# Fitting a nanobody to an archaeal ribonuclease P protein

The starting design was a 122-residue nanobody, modelled against the strands and adjoining loops of ribonuclease P protein component 1 from Aeropyrum pernix. All structures and outcomes here were computed rather than measured, so read every effect on binding as a prediction.

Target sequence: MKGRRPSHRRQLIPPLLTGLRVKVLAHSDPSLEGLEGWVVVEEARSLRILTLEGRVSTVLKDLAVIEVEAPGGEYIRISGRVLIGNPLDRVKEYRWRVSRRCRSSSRLKT

Starting nanobody: EVQLVESGGGLVQPGGSLTLSCAASGSSFPPYFMAWYRQAPGKKRELVAGIFSNGRSIYMDSVKGRFTISRDNAKNSVYLQMNSLRAEDTAVYYCAALQFSPHPPSELDLYWGQGTLVTVSS

Computed backbone of the complex, before any changes:
């Protein structure tokens, strides 16, 4: 029956972005558009991105749309507003969601 | 303040191998991220490989499968094993470490070594 899922969960957003390749697709600060590199630190409201040239830039999540290379190699476009909050809280929320999915999708309904 | 000492550069023939080493000092705990960059004459400096404190590594596409980065957190050291070297790998290689500056406001900065020359020529 309950086949409905929150629509924003159709893409599995990685719970931790540290170490993932990213590109800033849109930002309210035009100088940050096109910024590309790797997330080296993730904070509640910002990302610290190491560029290909060796600079560290701080990108506020609220103000950005980013493209992230997920661990499986696929690219995901994410509004930075979706990522607001303590990364540890997102890891806990992700584990809860995965655990619930496993129980509800375990197969044999017995 | 973090200081970085590179070693292992030199002259090598195409197809050869070389290991670069870098030791970080002047910090109470391991840097968040350590990396090798390189700069060839007339070109911009570019990331070659990097490794996070948790052991995750990243590589530029042109070196994947040929270069391996590794890290010894106990020694605050990073190593770059370079195999199957090509002439286009000729560059000055720089060690870099990501760490907080010691001065307020304490910002996260990338610290650089002085570089070690790798020459690949027949």
């Amino acid at each position: 029956m309950k086949g409905r899922r929150p629509s924003h969960r159709r893409q599995l957003i990685p719970p931790l972005l540290t170490g993932l390749r990213v590109k800033v697709l849109a930002h309210s600060d035009p100088s940050l558009e096109g910024l590309e590199g790797w997330v080296v630190v993730e904070e509640a409201r910002s990302l610290r991105i190491l560029t290909l040239e060796g600079r560290v830039s701080t990108v506020l999540k609220d103000l950005a749309v980013i493209e992230v290379e997920a661990p499986g190699g696929e690219y995901i476009r994410i509004s930075g507003r979706v990522l607001i909050g303590n990364p540890l809280d997102r890891v806990k929320e992700y584990r809860w969601r995965v655990s619930r999915r496993c129980r509800s999708s375990s197969r044999l309904k017995t | 303040e973090v200081q970085l000492v590179e070693s292992g550069g030199g002259l090598v023939q195409p197809g050869g191998s070389l290991t670069l080493s870098c030791a970080a000092s002047g910090s109470s705990f391991p840097p968040y991220f350590m990396a090798w960059y390189r700069q060839a004459p007339g070109k911009k400096r570019e990331l070659v490989a990097g490794i996070f404190s948790n052991g995750r590594s990243i590589y530029m596409d042109s070196v994947k499968g040929r270069f391996t980065i590794s890290r010894d957190n106990a020694k605050n050291s990073v190593y770059l094993q370079m195999n199957s070297l090509r002439a286009e790998d000729t560059a000055v290689y720089y060690c870099a470490a990501l760490q907080f500056s010691p001065h307020p406001p304490s910002e996260l900065d990338l610290y650089w070594g002085q570089g070690t020359l790798v020459t690949v020529s027949s």

Numbering runs sequentially along each chain, without an antibody scheme.

The nanobody's framework held the target's T51 to G54 stretch. Binder Y37 hydrogen-bonded to the backbone of target T51 and, along with binder W112, touched target G54. Binder L47 made a backbone-to-backbone hydrogen bond with target L52 and leaned on target W38.

The binding loops added mostly nonpolar contacts. In CDR1, F33 met target L50. In CDR2, F52 covered target T18, G19 and V40, while I58 met target W38. In CDR3, L98 sat on target V40, L108 on target V41, and L110 on target L50 and G54. This was the first working design.

## CDR3 and CDR1 around target V41 and L50

As a result of mutating E to R at position 107, predicted affinity was neither gained nor lost. Neither side chain kept a lasting contact with the target, which probably explains why this CDR3 site tolerated a charge reversal. The mutation was not kept.

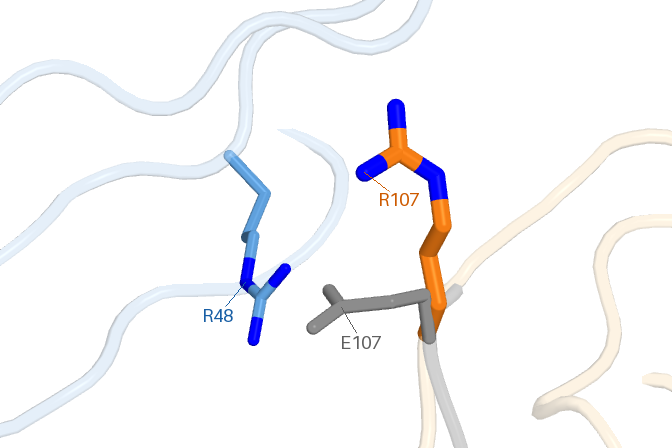
E to R at position 107, with the old side chain in gray, the new one in orange and target R48 in blue. Each close-up shows one of several predicted models, with close polar atoms joined by dashes; the text follows the consensus of the predictions, so the two can differ.

In the presence of E to W at position 107 and L to Y at position 108, modelled binding appeared unaffected. Binder W107 only grazed target R48, while Y108 kept the leucine's contact with target V41 and reached R48 too. The extra aromatic surface brought no evident benefit, and the working design stayed as it was.

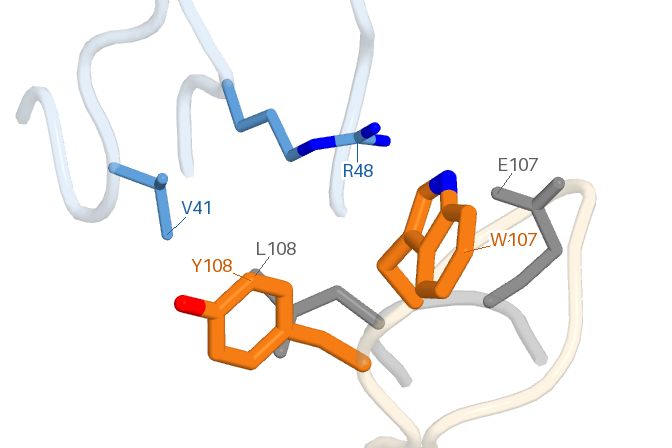
L to Y at position 108 and E to W at position 107, with target V41 and R48.

For the variant with L to Y at position 110, the interface was predicted to bind no differently. Tyrosine still lay against target L50 and G54, but the nanobody shifted. Binder L47 lost its backbone bond to target L52, while binder N54 gained a hydrogen bond to the backbone of target T18. Such changes may have cancelled out, and leucine stayed.

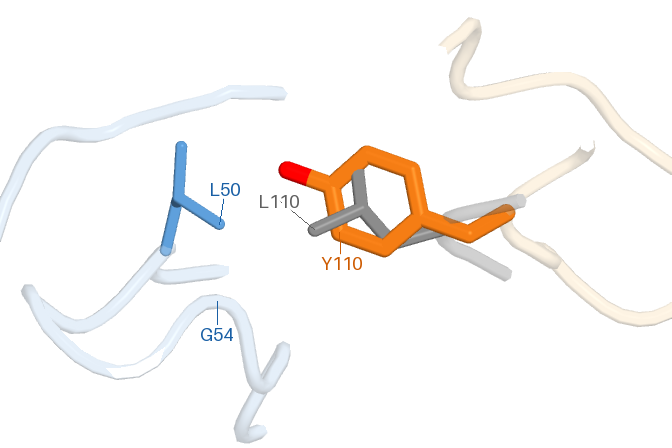
L to Y at position 110, with target L50 and G54.

Our calculations indicated that L to M at position 110 was neutral toward complex formation. Methionine, also nonpolar but more flexible, kept the contact with target L50 and let go of G54, suggesting that the latter was dispensable. The variant was set aside.

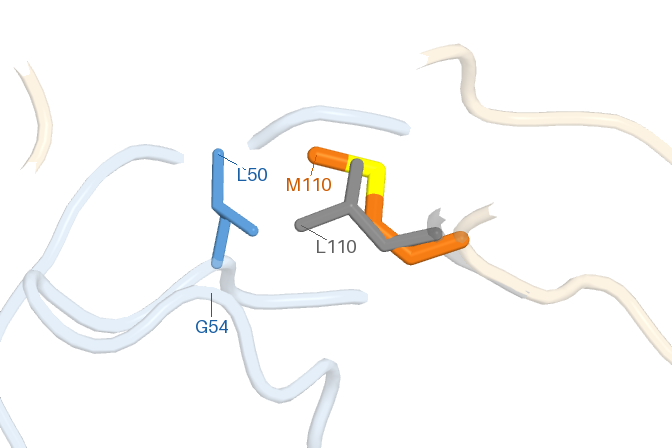
L to M at position 110, beside target L50 and G54.

Mutating Y to F at position 32 left predicted affinity about where it was. This CDR1 tyrosine had only brushed target V41, whereas phenylalanine settled against target V40. Removing the hydroxyl is compatible with a pair of valines, but offered no advantage, so tyrosine remained.

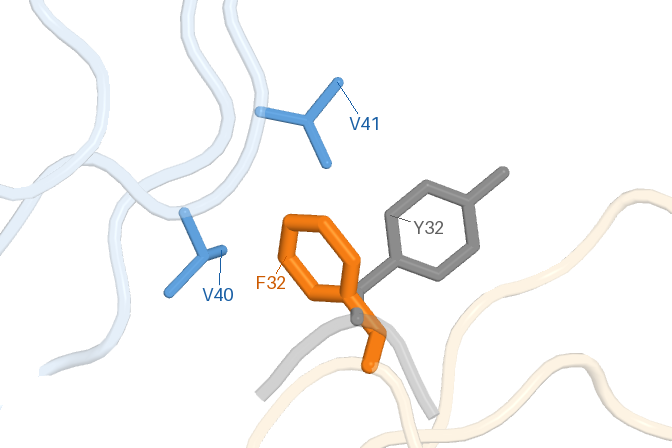
Y to F at position 32, with target V40 and V41.

With L to Q at position 108 and L to S at position 110, modelled binding appeared diminished. The leucines had covered target V41, L50 and G54, while their polar replacements merely skimmed target R55 and G54. Binder L47 also lost its backbone bond to target L52, and binder R56 came near another positive charge, target R107. Lost nonpolar contact was a likely contributor, and the pair was dropped.

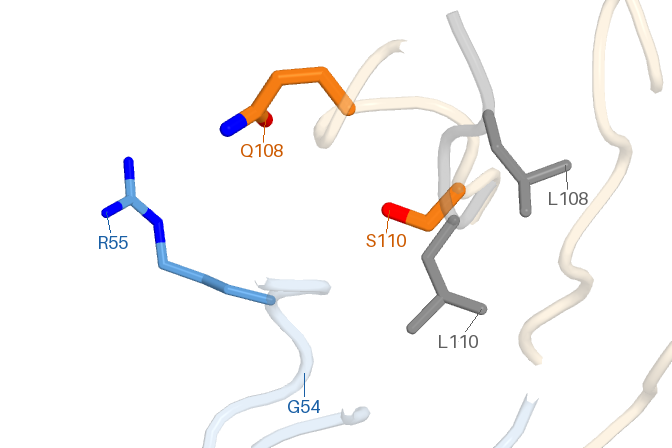
L to Q at position 108 and L to S at position 110, with target G54 and R55 and the old binder overlaid on the new pose.

## The strand surface around target W38, V40 and V41

The variant with I to F at position 58 was predicted to bind about as well as the working design. Either side chain rested on target W38. Elsewhere, binder R45 gained a hydrogen bond to the backbone of target E53, but binder L108 left target V41. Isoleucine was retained.

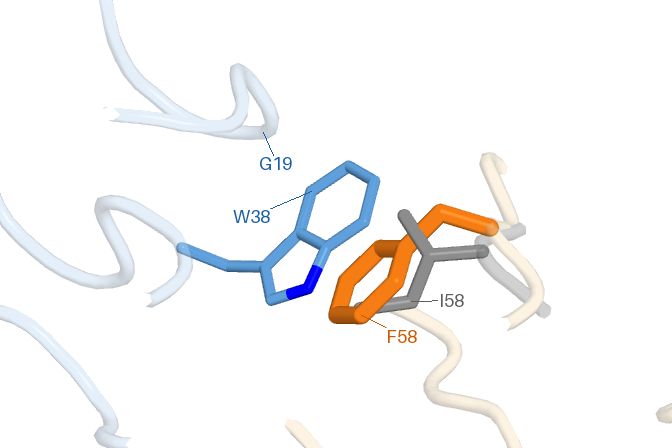
I to F at position 58, with target G19 and W38.

Our calculations indicated that L to F at position 108 with L to S at position 110 neither favored nor disfavored the complex. Binder S110 had no stable partner, but F108 engaged target V41 and V56. This differed from the earlier serine variant only in having phenylalanine instead of glutamine at 108, suggesting that a large nonpolar group there made L110 expendable. Neither mutation was kept.

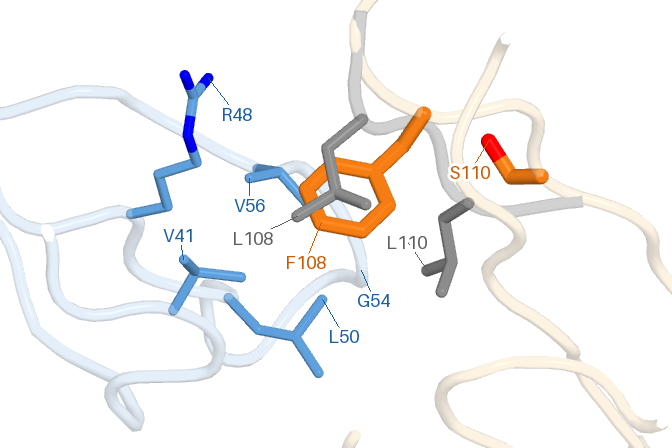
L to F at position 108 and L to S at position 110, with target V41, R48, L50, G54 and V56.

As a result of L to I at position 98, P to G at position 105 and S to T at position 106, predicted affinity rose greatly. Binder L98 had touched target V40, and I98 touched both V40 and L50. Binder positions 105 and 106, previously without stable contacts, now brushed target R48. Binder Y32 also met target V41, M60 met target L52, and R45 bonded to the backbone of target E53, although L110 left target G54.

Isoleucine branches closer to the backbone and may have fitted this nonpolar patch better, while glycine may have let the loop relax. No variant separated these effects. All three mutations entered the working design.

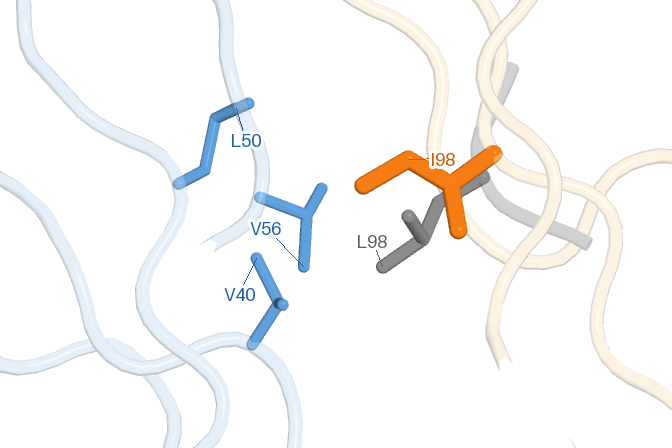
L to I at position 98, with target V40, L50 and V56.

In the presence of F to V at position 33 and E to D at position 107, modelled binding appeared slightly enhanced. In the working design, F33 lay against target V40 and L50; the smaller valine met W38 and V40 instead. Binder L47 also settled against target L52. Neither acid at 107 held a contact, so the small gain could not be assigned to one mutation from contacts alone. Both were carried forward.

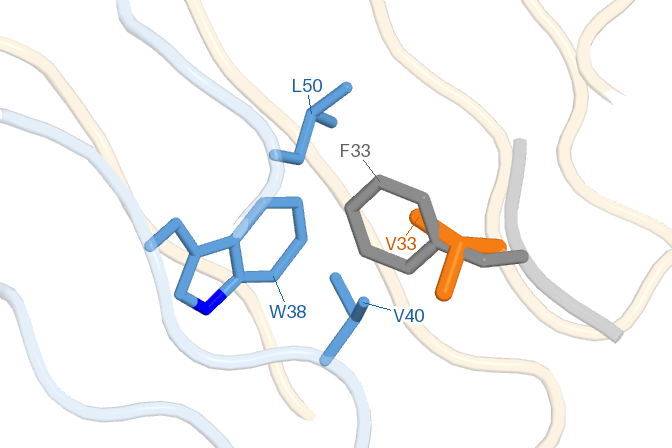
F to V at position 33, with target W38, V40 and L50.

## CDR2 and CDR3 across the target's strands

For the variant with F to Q at position 52 and L to W at position 108, the interface was predicted to bind far worse. Binder F52 had spanned target T18, G19, W38 and V40. Glutamine kept only W38 and added a hydrogen bond to the backbone of target V39. Binder W108 preserved the contacts with target V41 and R48, but binder Y32 and R45 lost hydrogen bonds to the target backbone at V40 and E53.

Losing the broad ring at 52 was a plausible cause, though the bulky tryptophan may also have contributed. The variant was discarded.

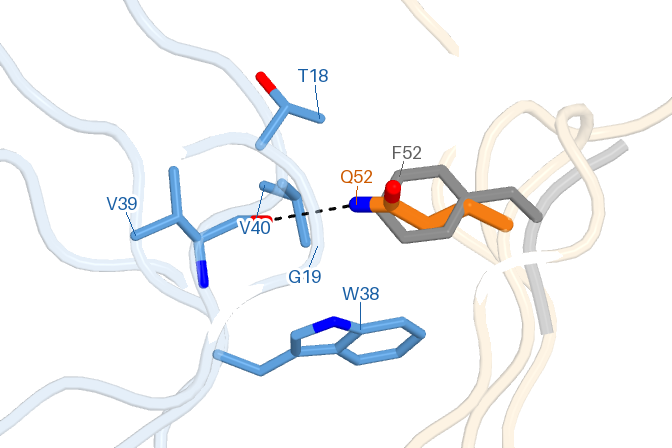
F to Q at position 52, with target T18, G19, W38, V39 and V40.

Our calculations indicated that I to L at position 51 with L to V at position 108 strongly disfavored complex formation. Binder position 51 lost its faint touch on target W38, and the shorter V108 traded target V41 for V56 while keeping R48. The same hydrogen bonds from binder Y32 and R45 disappeared, though others formed. These modest changes did not fully explain so large a drop. Neither mutation was kept.

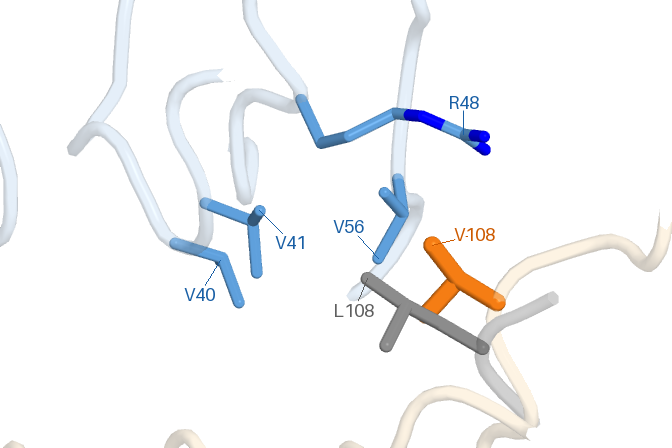
L to V at position 108, with target V40, V41, R48 and V56.

As a result of L to D at position 108, a little predicted affinity was lost. Aspartate gave up the contacts with target V41 and R48, forming no salt bridge with the arginine. Binder P102 moved against both residues, which may have cushioned the loss. Leucine stayed in the working design.

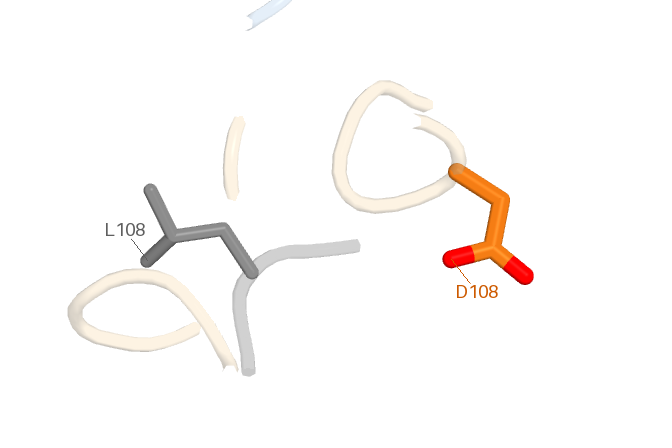
L to D at position 108, with the old binder overlaid on the new pose and no target residue near enough to draw.

With I to W at position 58, modelled binding appeared enhanced. Like isoleucine, the new side chain rested on target W38, and binder M60 now joined it there, while binder L110 left target R55. Phenylalanine had been neutral here in an earlier background, so tryptophan's broader ring or its changed surroundings may have mattered more than aromaticity alone. The mutation joined the working design.

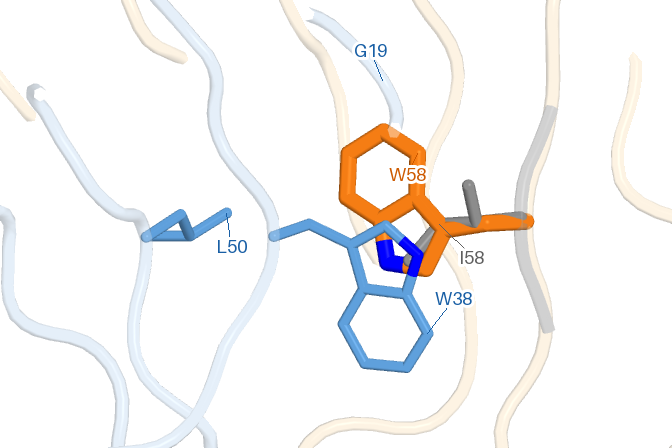
I to W at position 58, with target G19, W38 and L50.

For the variant with W to I at position 58, P to D at position 104 and D to R at position 107, predicted binding was about the same. Binder I58 still met target W38, position 104 stayed disengaged, and 107 grazed target R48 with either charge. Target W38 exchanged binder L47 and M60 for V33 and F52. That rearrangement, or the accompanying mutations, may have offset the removal of tryptophan. The working design was unchanged.

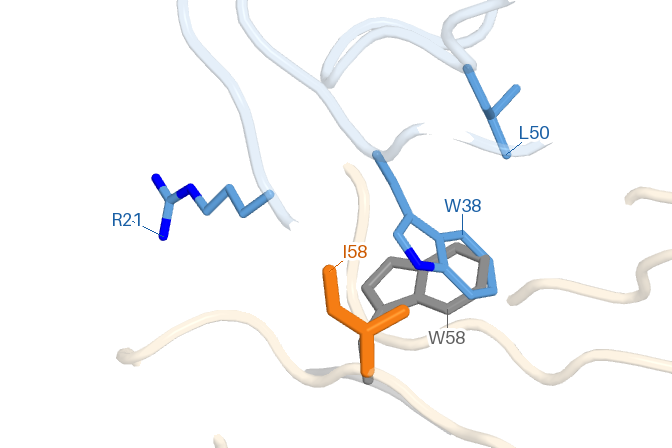
W to I at position 58, with target R21, W38 and L50.

## The whole interface

The best design overall carried F to V at position 33, I to W at 58, L to I at 98, P to G at 105, S to T at 106 and E to D at 107. It was predicted to bind far better than the start, and its interface was modelled with confidence.

Final nanobody: EVQLVESGGGLVQPGGSLTLSCAASGSSFPPYVMAWYRQAPGKKRELVAGIFSNGRSWYMDSVKGRFTISRDNAKNSVYLQMNSLRAEDTAVYYCAAIQFSPHPGTDLDLYWGQGTLVTVSS

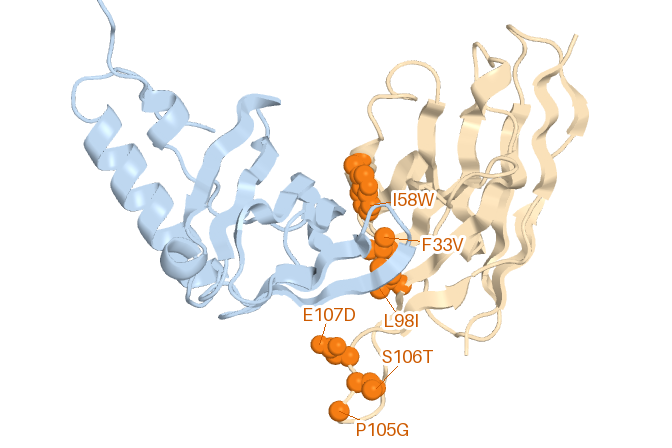
The final complex, with the target in pale blue, the binder in pale orange and the side chains that differ from the start as orange spheres.

The predictions favored nonpolar cover for this target's strands. That meant branched side chains at binder 33 and 98 around target V40, with I98 also reaching target L50 and V56, though both arrived alongside other mutations. It also meant phenylalanine at 52 over target T18, G19 and V40, and leucine or a comparably large hydrophobic group at 108 beside target V41 and R48. Tryptophan at 58 was favored against target W38, although isoleucine matched it with a different CDR3.

Polar anchors completed the modelled interface. Binder Y32, Y37 and L47 hydrogen-bonded to the target backbone at V40, T51 and L52, respectively, and binder D61 formed a salt bridge with target R21. The framework anchors were never mutated, so their importance remained an inference.

Binder position 107 tolerated either charge, and 110 accepted several side chains. The predictions argued against aspartate at 108, against making both 108 and 110 polar, and, on the evidence of paired mutations, against shortening 108 to valine or trading the ring at 52 for a polar side chain.